The target is a bacterial DUF3375 family protein, possibly a single domain of it. The site combines an acidic helical stretch (Asp49, Glu52, Glu55 and Asp56, alongside Ala53 and Phe59) with a mostly nonpolar patch formed by helical Val36 and Val39 and loop residues Pro40, Asn41, Val42 and Leu45.

Target sequence: MALDYTTLDILRQNHPAWRLLRAQHAPLVASFLHRVFIVPNVRILSQADLVEALEDELFALRQQQGADLFPGTAQNYLNDWADNEKGWLRKFYPEGTDEPHFDLTAATEKALSWLEGLTE

The binder is a nanobody, numbered sequentially along its chain.

Starting sequence: QVQLQESGGGLVQPGGSLRLSCSASGSLSDFLRVGWYRQALGKQRELVANIGSGGYTRYIDSVKGRFTISRDNAKNMVYLQMNSLKPEDTAVYFCNARRYGPRRGSLFADYWGQGTQVTVSS

Modelled complex:
Amino acid sequence: MALDYTTLDILRQNHPAWRLLRAQHAPLVASFLHRVFIVPNVRILSQADLVEALEDELFALRQQQGADLFPGTAQNYLNDWADNEKGWLRKFYPEGTDEPHFDLTAATEKALSWLEGLTE
Amino acid sequence: QVQLQESGGGLVQPGGSLRLSCSASGSLSDFLRVGWYRQALGKQRELVANIGSGGYTRYIDSVKGRFTISRDNAKNMVYLQMNSLKPEDTAVYFCNARRYGPRRGSLFADYWGQGTQVTVSS
């Protein structure tokens, strides 16, 4: 498929990877998801583990960058990132557990891989 | 590796109080969360309370309002103040420190103390 103007305009509007890279909180989303999924090579994380890690990340960022920067809770952000409109996380319930779990979507994996390429 | 040592357990009557202490052999500042778990006879180990490096606390519902967790990073100590104790609080209490793990395939690495017995009975 060619990278013509029309195709790229549709991708810019609709593709979750492009939307992630242009999101207001892209630095939070990308850095956090990279640290908890990519660095330890973990494909699936429980909601409890993600909330625990994100709560500490948000606390640190608010201390450094200002208390108003991230007004939502960790749970709010995780649910938002897994919302169909965002498509950055997939939320599901594994067999044998009553707790939600999350993995990265393919779009997010692509965006994070591209960002790693920029820093190398 | 950090080594954790609990103290402060014992026998107490219902309605009484105990203060558990956990001493760490190394710096707790590198740990995401430190806290207390308990294991009653015939049951699985369960979270009681934990506290993050920035002071955010989490408690299970059955101890909210009765237990207070705190940490002193300068002394490498974690404390659990247990008030209004009930027989169902009887368990071995374990200190836990959790950090991001260095091993692939696991987000966290957990370190555990040997446990201290808390018995609440009339």

A script chose the mutations, and each round built on the current lead. Nothing was measured in the lab: the structures and the effects on binding were all computed predictions.

## Round 1: Leu32His

Leu32His, in CDR1, was probably a neutral change. The binder's leucine had rested against the target's Asp56, whereas histidine only grazed it. A nonpolar side chain offers a carboxylate little, which may be why giving up that contact cost nothing evident. The starting design remained the current lead.

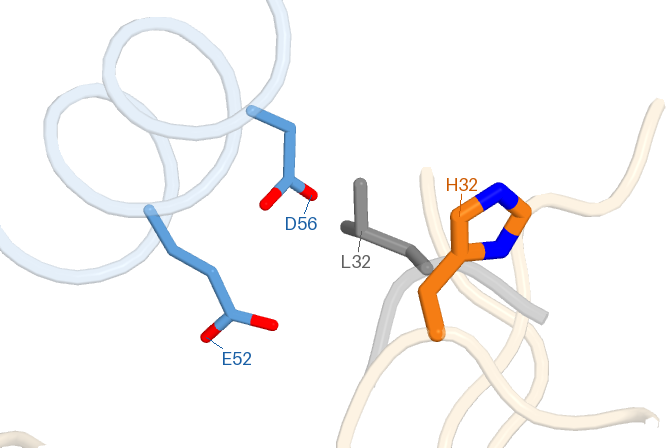
Leu32His near target Glu52 and Asp56, with the old side chain gray, the new one orange and target residues blue. The close-ups each come from a single predicted structure, whose polar contacts are dashed; some don't hold up in repeat predictions, and the text doesn't count them.

## Round 2: Leu107Ser

Against the target, the Leu107Ser variant was predicted to perform worse than the current lead. This CDR3 leucine had nestled against the target's Val36 and Leu45, and with serine the complex could not be modelled reliably. A small, polar side chain presumably left that hydrophobic surface uncovered. Leucine was retained.

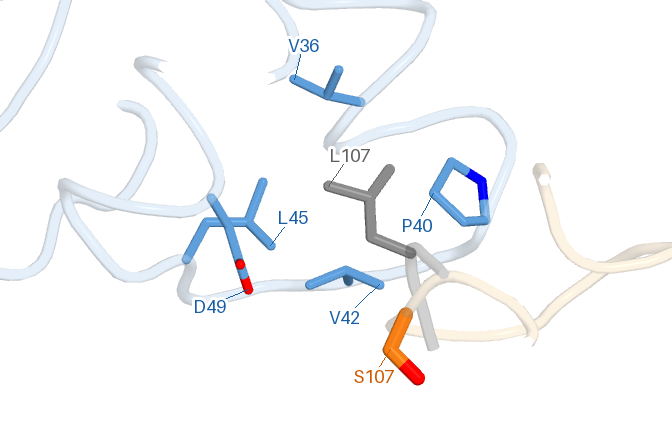
Leu107Ser overlaid on the earlier pose, with target Val36, Pro40, Val42, Leu45 and Asp49.

## Round 3: Arg104Leu

Arg104Leu, also in CDR3, likely left complex formation unaffected. Arginine had leaned on the target's Asn41 without forming a salt bridge, and leucine touched both Asn41 and Pro40. The positive charge therefore seemed dispensable here, while the added nonpolar contact brought no clear benefit. The mutation was not kept.

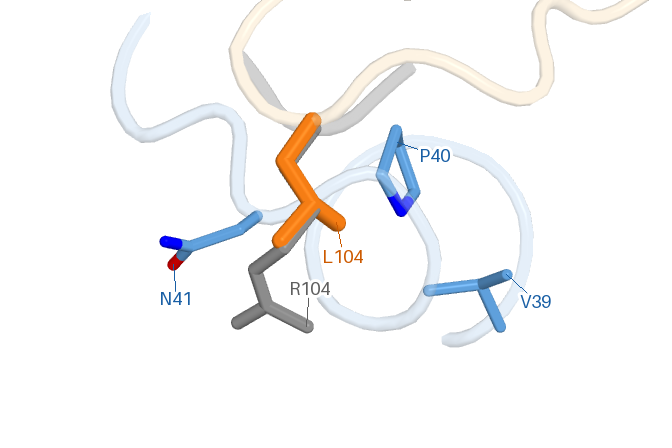
Arg104Leu beside target Val39, Pro40 and Asn41.

## Round 4: Leu32His/Ser106Tyr

The Leu32His/Ser106Tyr variant was predicted to bind more strongly than the current lead, and took its place. This time His32 hydrogen-bonded to the target's Asp56. Tyr106 in CDR3, like the serine before it, merely brushed target Pro40 and Val42. Elsewhere, binder Tyr100 gained a hydrogen bond to Asp56, and binder Phe108 gained contact with target Glu52.

Since Leu32His alone had been neutral, Ser106Tyr probably mattered, either by itself or in combination. It may have shifted how CDR3 sat, but it was never tested separately.

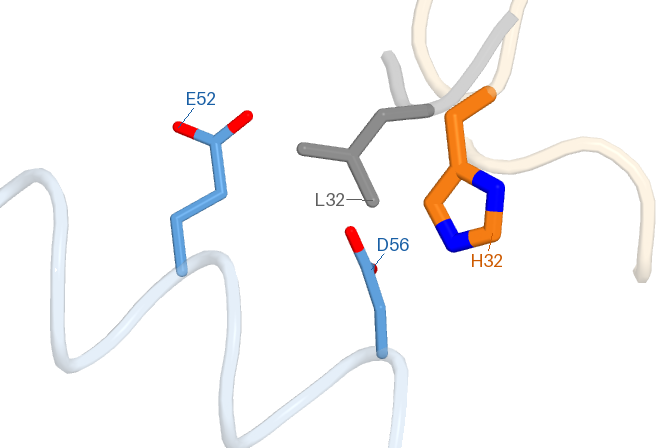
Leu32His with target Glu52 and Asp56.

## Round 5: Tyr100Gln

Tyr100Gln was predicted to weaken binding sharply. The CDR3 tyrosine had laid its ring on the target's Ala53 while hydrogen-bonding to Asp56, and the glutamine variant had no trustworthy binding pose. Glutamine can donate hydrogen bonds too, but it probably lacked the reach and broad, rigid surface to do both jobs. Tyrosine stayed.

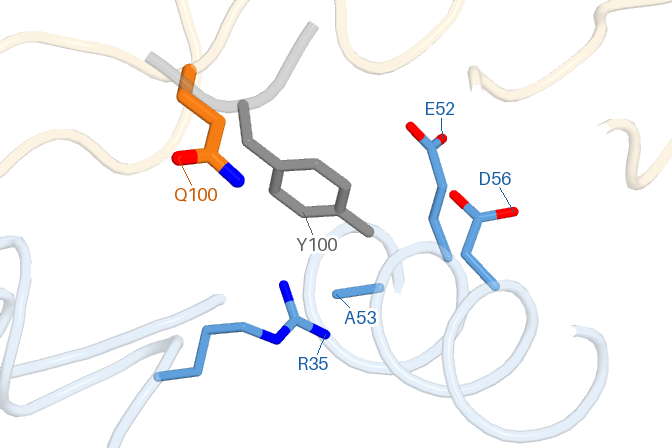
Tyr100Gln among target Arg35, Glu52, Ala53 and Asp56.

## Round 6: Arg104Leu/Phe108Lys

Arg104Leu/Phe108Lys probably made a much worse binder, and was discarded. Binder Arg104 had contacted target Asn41, and Phe108 in CDR3 had lain against target Asp49 and Glu52. With both replaced, no reliable pose emerged.

Arg104Leu had been harmless in the starting design, so suspicion fell on Phe108Lys, although it was not isolated. Lysine looks like a natural partner for two acids, but the ring's packing may have been worth more than an extra charge.

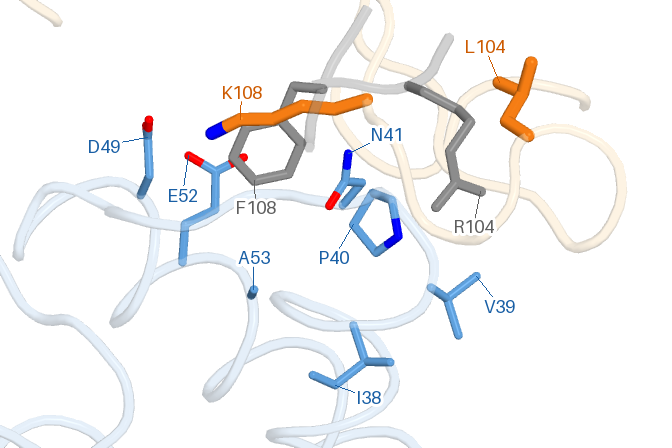
Arg104Leu/Phe108Lys overlaid on the earlier pose, with target Ile38, Val39, Pro40, Asn41, Asp49, Glu52 and Ala53.

## Round 7: Gly52Arg

The Gly52Arg variant performed far better than the current lead in the predictions, and replaced it. This CDR2 glycine had made no consistent contact. Arginine formed salt bridges with the target's Glu55 and Asp56, lay against target Glu52 and hydrogen-bonded to its backbone. Binder His32 also gained a hydrogen bond to Glu52, while binder Arg33 gave up its salt bridge to Asp56.

Arginine's long side chain ends in a charged group with several hydrogen-bond donors, which plausibly let it engage this whole acidic cluster from a previously unused position.

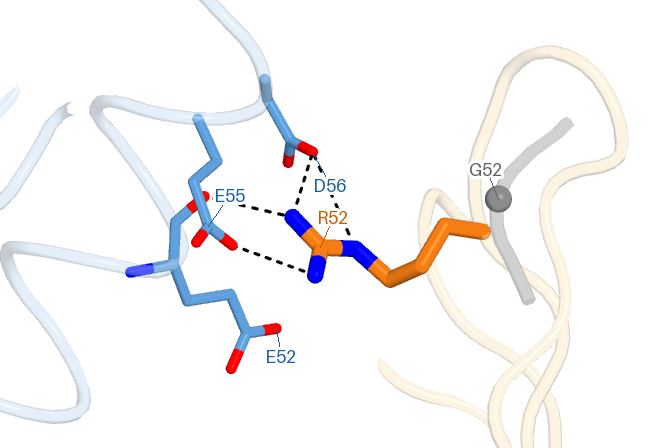
Gly52Arg facing target Glu52, Glu55 and Asp56.

## Round 8: Leu107Trp

Leu107Trp likely disfavored complex formation heavily, and was dropped. Where leucine had fitted against the target's Val36 and Leu45, tryptophan gave no dependable pose. Taken with the serine result, this suggested that the patch needs a hydrophobic side chain of limited size, with the rigid indole probably too bulky.

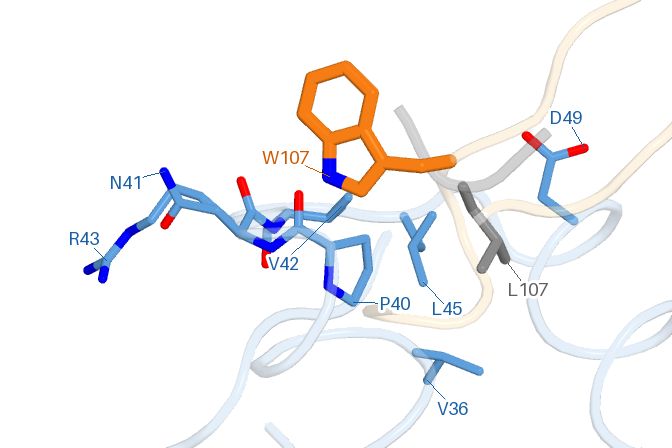
Leu107Trp overlaid on the earlier pose, with target Val36, Pro40, Asn41, Val42, Arg43, Leu45 and Asp49.

## Round 9: Arg98Lys

The Arg98Lys variant was expected to bind much more weakly than the current lead. Arg98 in CDR3 had formed salt bridges with both Asp49 and Glu52 of the target, but lysine reached only Glu52. Binder His32 lost its hydrogen bond to Glu52 and binder Arg52 lost its backbone hydrogen bond, although binder Arg33 regained its salt bridge to target Asp56.

The charge was unchanged, so the likely difference was geometry: arginine's wide guanidinium can span two carboxylates more readily than lysine's single amine. Arg98 stayed.

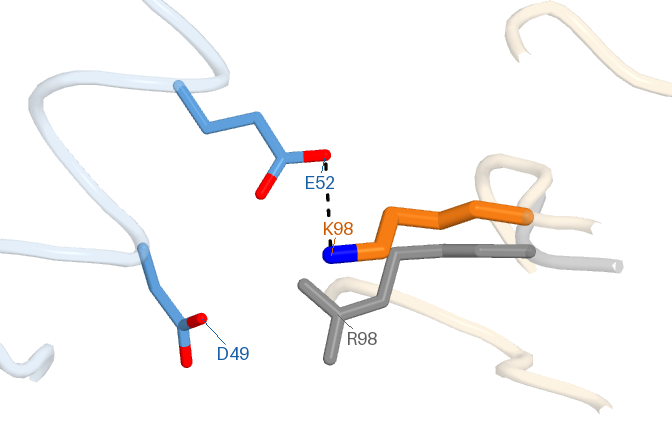
Arg98Lys with target Asp49 and Glu52.

## Round 10: Arg52His

Arg52His substantially weakened predicted binding. Histidine still touched the target's Glu52 and hydrogen-bonded to Asp56, but both of arginine's salt bridges and its backbone hydrogen bond were gone. Being shorter and mostly uncharged at neutral pH, histidine was probably a poor stand-in among these acids. The current lead was unchanged.

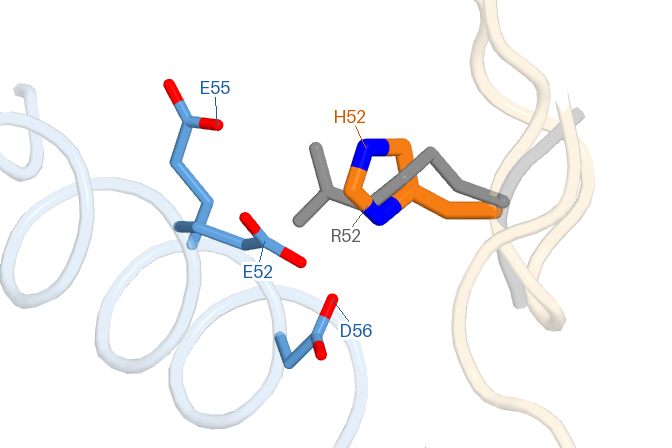
Arg52His near target Glu52, Glu55 and Asp56.

## Round 11: Gly54Tyr

Gly54Tyr probably made a better binder, and this variant became the current lead. The CDR2 glycine had only skimmed the target's Phe59. Tyrosine settled against Phe59 and Asp56 and hydrogen-bonded to the latter. An aromatic ring with a hydroxyl seemed well suited to this spot, where a hydrophobic residue adjoins an acidic one.

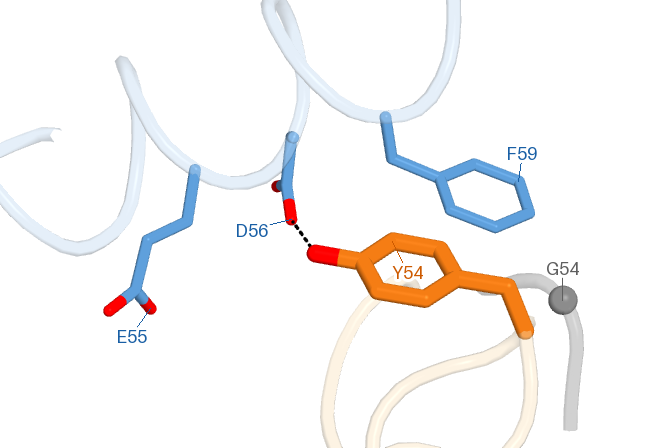
Gly54Tyr beside target Glu55, Asp56 and Phe59.

## Round 12: Arg98Lys/Phe108Tyr

The Arg98Lys/Phe108Tyr variant was modelled as performing far worse than the current lead, and was set aside. Lys98 made no stable contact, forfeiting arginine's salt bridges to target Asp49 and Glu52. Tyr108 kept phenylalanine's contact with Asp49 and added a hydrogen bond to its backbone, but no longer rested on Glu52.

Around target Glu52, binder His32 lost its contacts and binder Arg52 its backbone hydrogen bond, while binder Asn50 and Arg58 made new interactions. Arg98Lys had already fared badly alone and could explain the drop, leaving the effect of Phe108Tyr unknown.

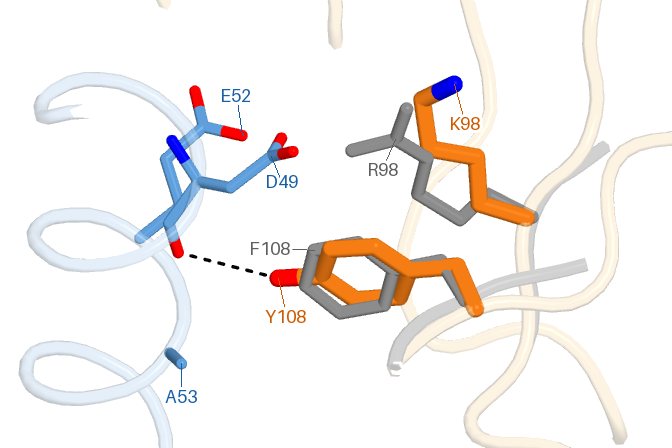
Arg98Lys/Phe108Tyr with target Asp49, Glu52 and Ala53.

## Round 13: Arg52Asn/Tyr106Phe

Arg52Asn/Tyr106Phe was likely very unfavorable for complex formation, and neither mutation was kept. Asparagine hardly reached the target's Asp56 and reproduced none of arginine's bonds. Binder Tyr54 also lost its hold on Asp56, though binder Arg33 formed a salt bridge there again. Phe106 skirted target Pro40 and Val42 just as tyrosine had. The contacts pointed toward Arg52Asn, but this round could not separate the two.

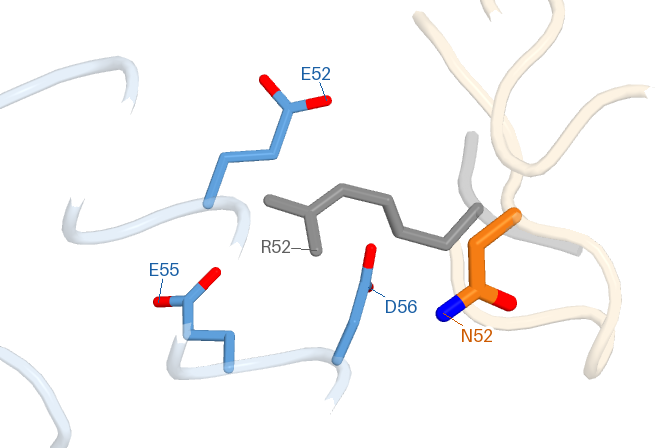
Arg52Asn near target Glu52, Glu55 and Asp56.

## Round 14: Tyr100Phe

The Tyr100Phe variant was predicted to bind more weakly than the current lead. The ring stayed on the target's Ala53 and also contacted its Arg35 and Asp56, but without the hydroxyl the hydrogen bond to Asp56 disappeared. Binder Arg52 and Tyr54 lost their polar bonds to Asp56 as well, suggesting that the hydroxyl helped organize a shared network around that acid. Tyr100 was retained.

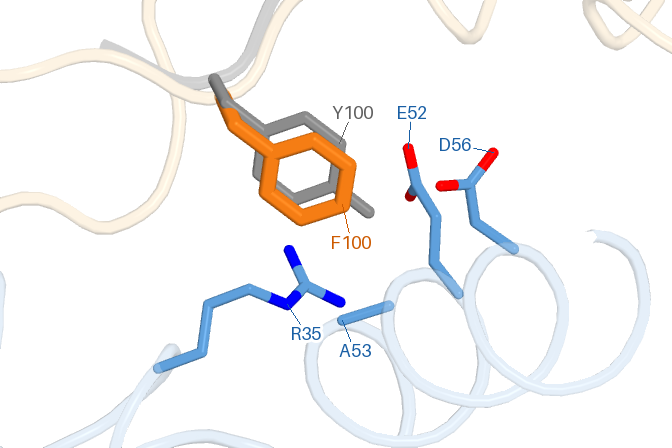
Tyr100Phe among target Arg35, Glu52, Ala53 and Asp56.

## Round 15: Tyr56Leu/Tyr106His

Tyr56Leu/Tyr106His had no appreciable predicted effect on binding, and was not carried forward. Binder Tyr56 in CDR2 had hydrogen-bonded to target Glu55 in the starting design, but by now it only grazed target Phe59. Leucine made an equally faint contact with Glu55. His106, like tyrosine, stayed at the fringe of target Pro40 and Val42. Both positions appeared peripheral, which may explain the tolerance.

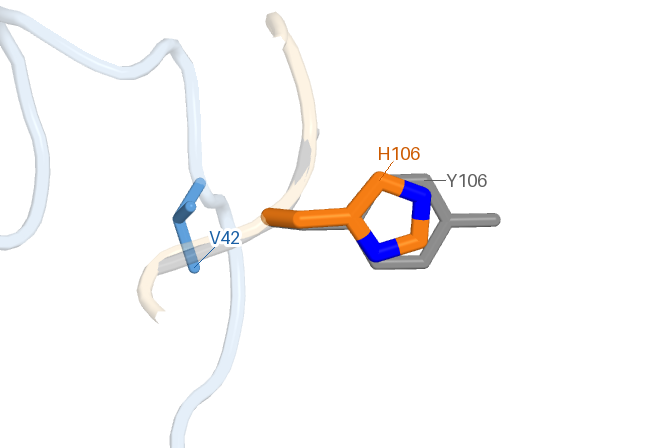
Tyr106His beside target Val42.

## Round 16: Arg52Asn

Arg52Asn on its own probably gave a far worse binder. The short, neutral asparagine held no lasting contact, whereas arginine had engaged the target's Glu52, Glu55 and Asp56. This mutation was thus sufficient to account for the drop in round 13. Together with histidine and the original glycine, it argued that the position needs both reach and positive charge. Arg52 stayed.

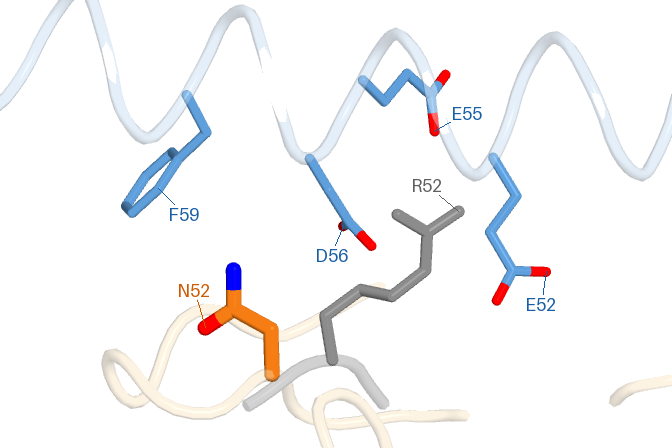
Arg52Asn with target Glu52, Glu55, Asp56 and Phe59.

## Round 17: Arg33Lys/Leu107Met

The Arg33Lys/Leu107Met variant was predicted to perform worse than the current lead, and was not adopted. Lys33 in CDR1 preserved arginine's packing and salt bridge with the target's Glu52. Met107 kept leucine's contacts with target Val36 and Leu45 and extended to Asp49 and Ala53. The contacts did not explain the decline, and neither mutation was tested alone.

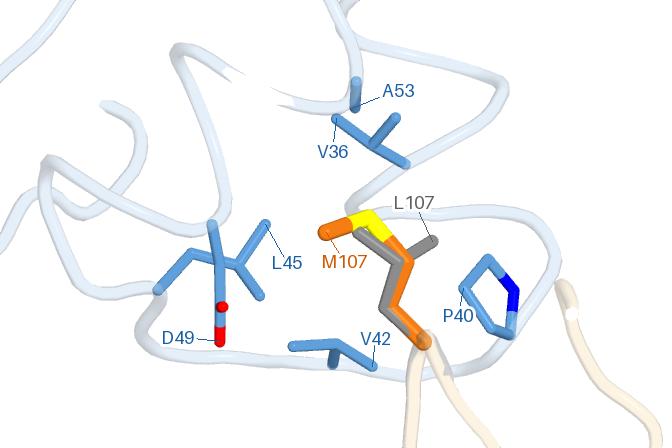
Leu107Met among target Val36, Pro40, Val42, Leu45, Asp49 and Ala53.

## What the target wants

The best design was the one from round 11, carrying Leu32His/Gly52Arg/Gly54Tyr/Ser106Tyr. Its interface was modelled with confidence, and it was predicted to bind far better than the starting nanobody.

Final sequence: QVQLQESGGGLVQPGGSLRLSCSASGSLSDFHRVGWYRQALGKQRELVANIRSYGYTRYIDSVKGRFTISRDNAKNMVYLQMNSLKPEDTAVYFCNARRYGPRRGYLFADYWGQGTQVTVSS

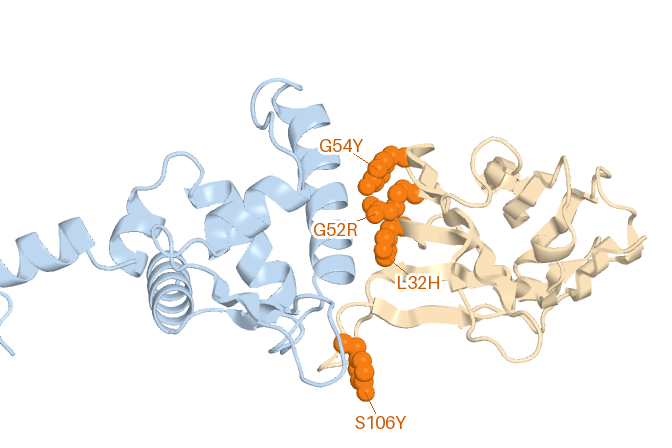
The final complex, with the target pale blue, the binder pale orange and side chains that differ from the start as orange spheres.

Along the acidic helix, the predictions favored arginines that each reach two carboxylates: binder Arg98 for target Asp49 and Glu52, and binder Arg52 for target Glu55 and Asp56. They also favored tyrosines that pair ring packing with a hydrogen bond to Asp56, with Tyr100 over target Ala53 and Tyr54 against target Phe59. Binder His32, Arg33 and Phe108 added contacts around target Glu52, though their individual worth was less certain.

At the nonpolar patch, the predictions favored a medium-sized hydrophobic residue, binder Leu107, against target Val36 and Leu45, while the backbone of binder Gly105 hydrogen-bonded to that of target Pro40. Binder positions 56, 104 and 106 tolerated the replacements in the neutral rounds and looked like the safest places to vary.

The changes to avoid, by these predictions, were shorter or neutral residues at binder position 52, lysine at 98, loss of either the ring or the hydroxyl at 100, and small polar or very bulky residues at 107. Lysine at 108 was also suspect.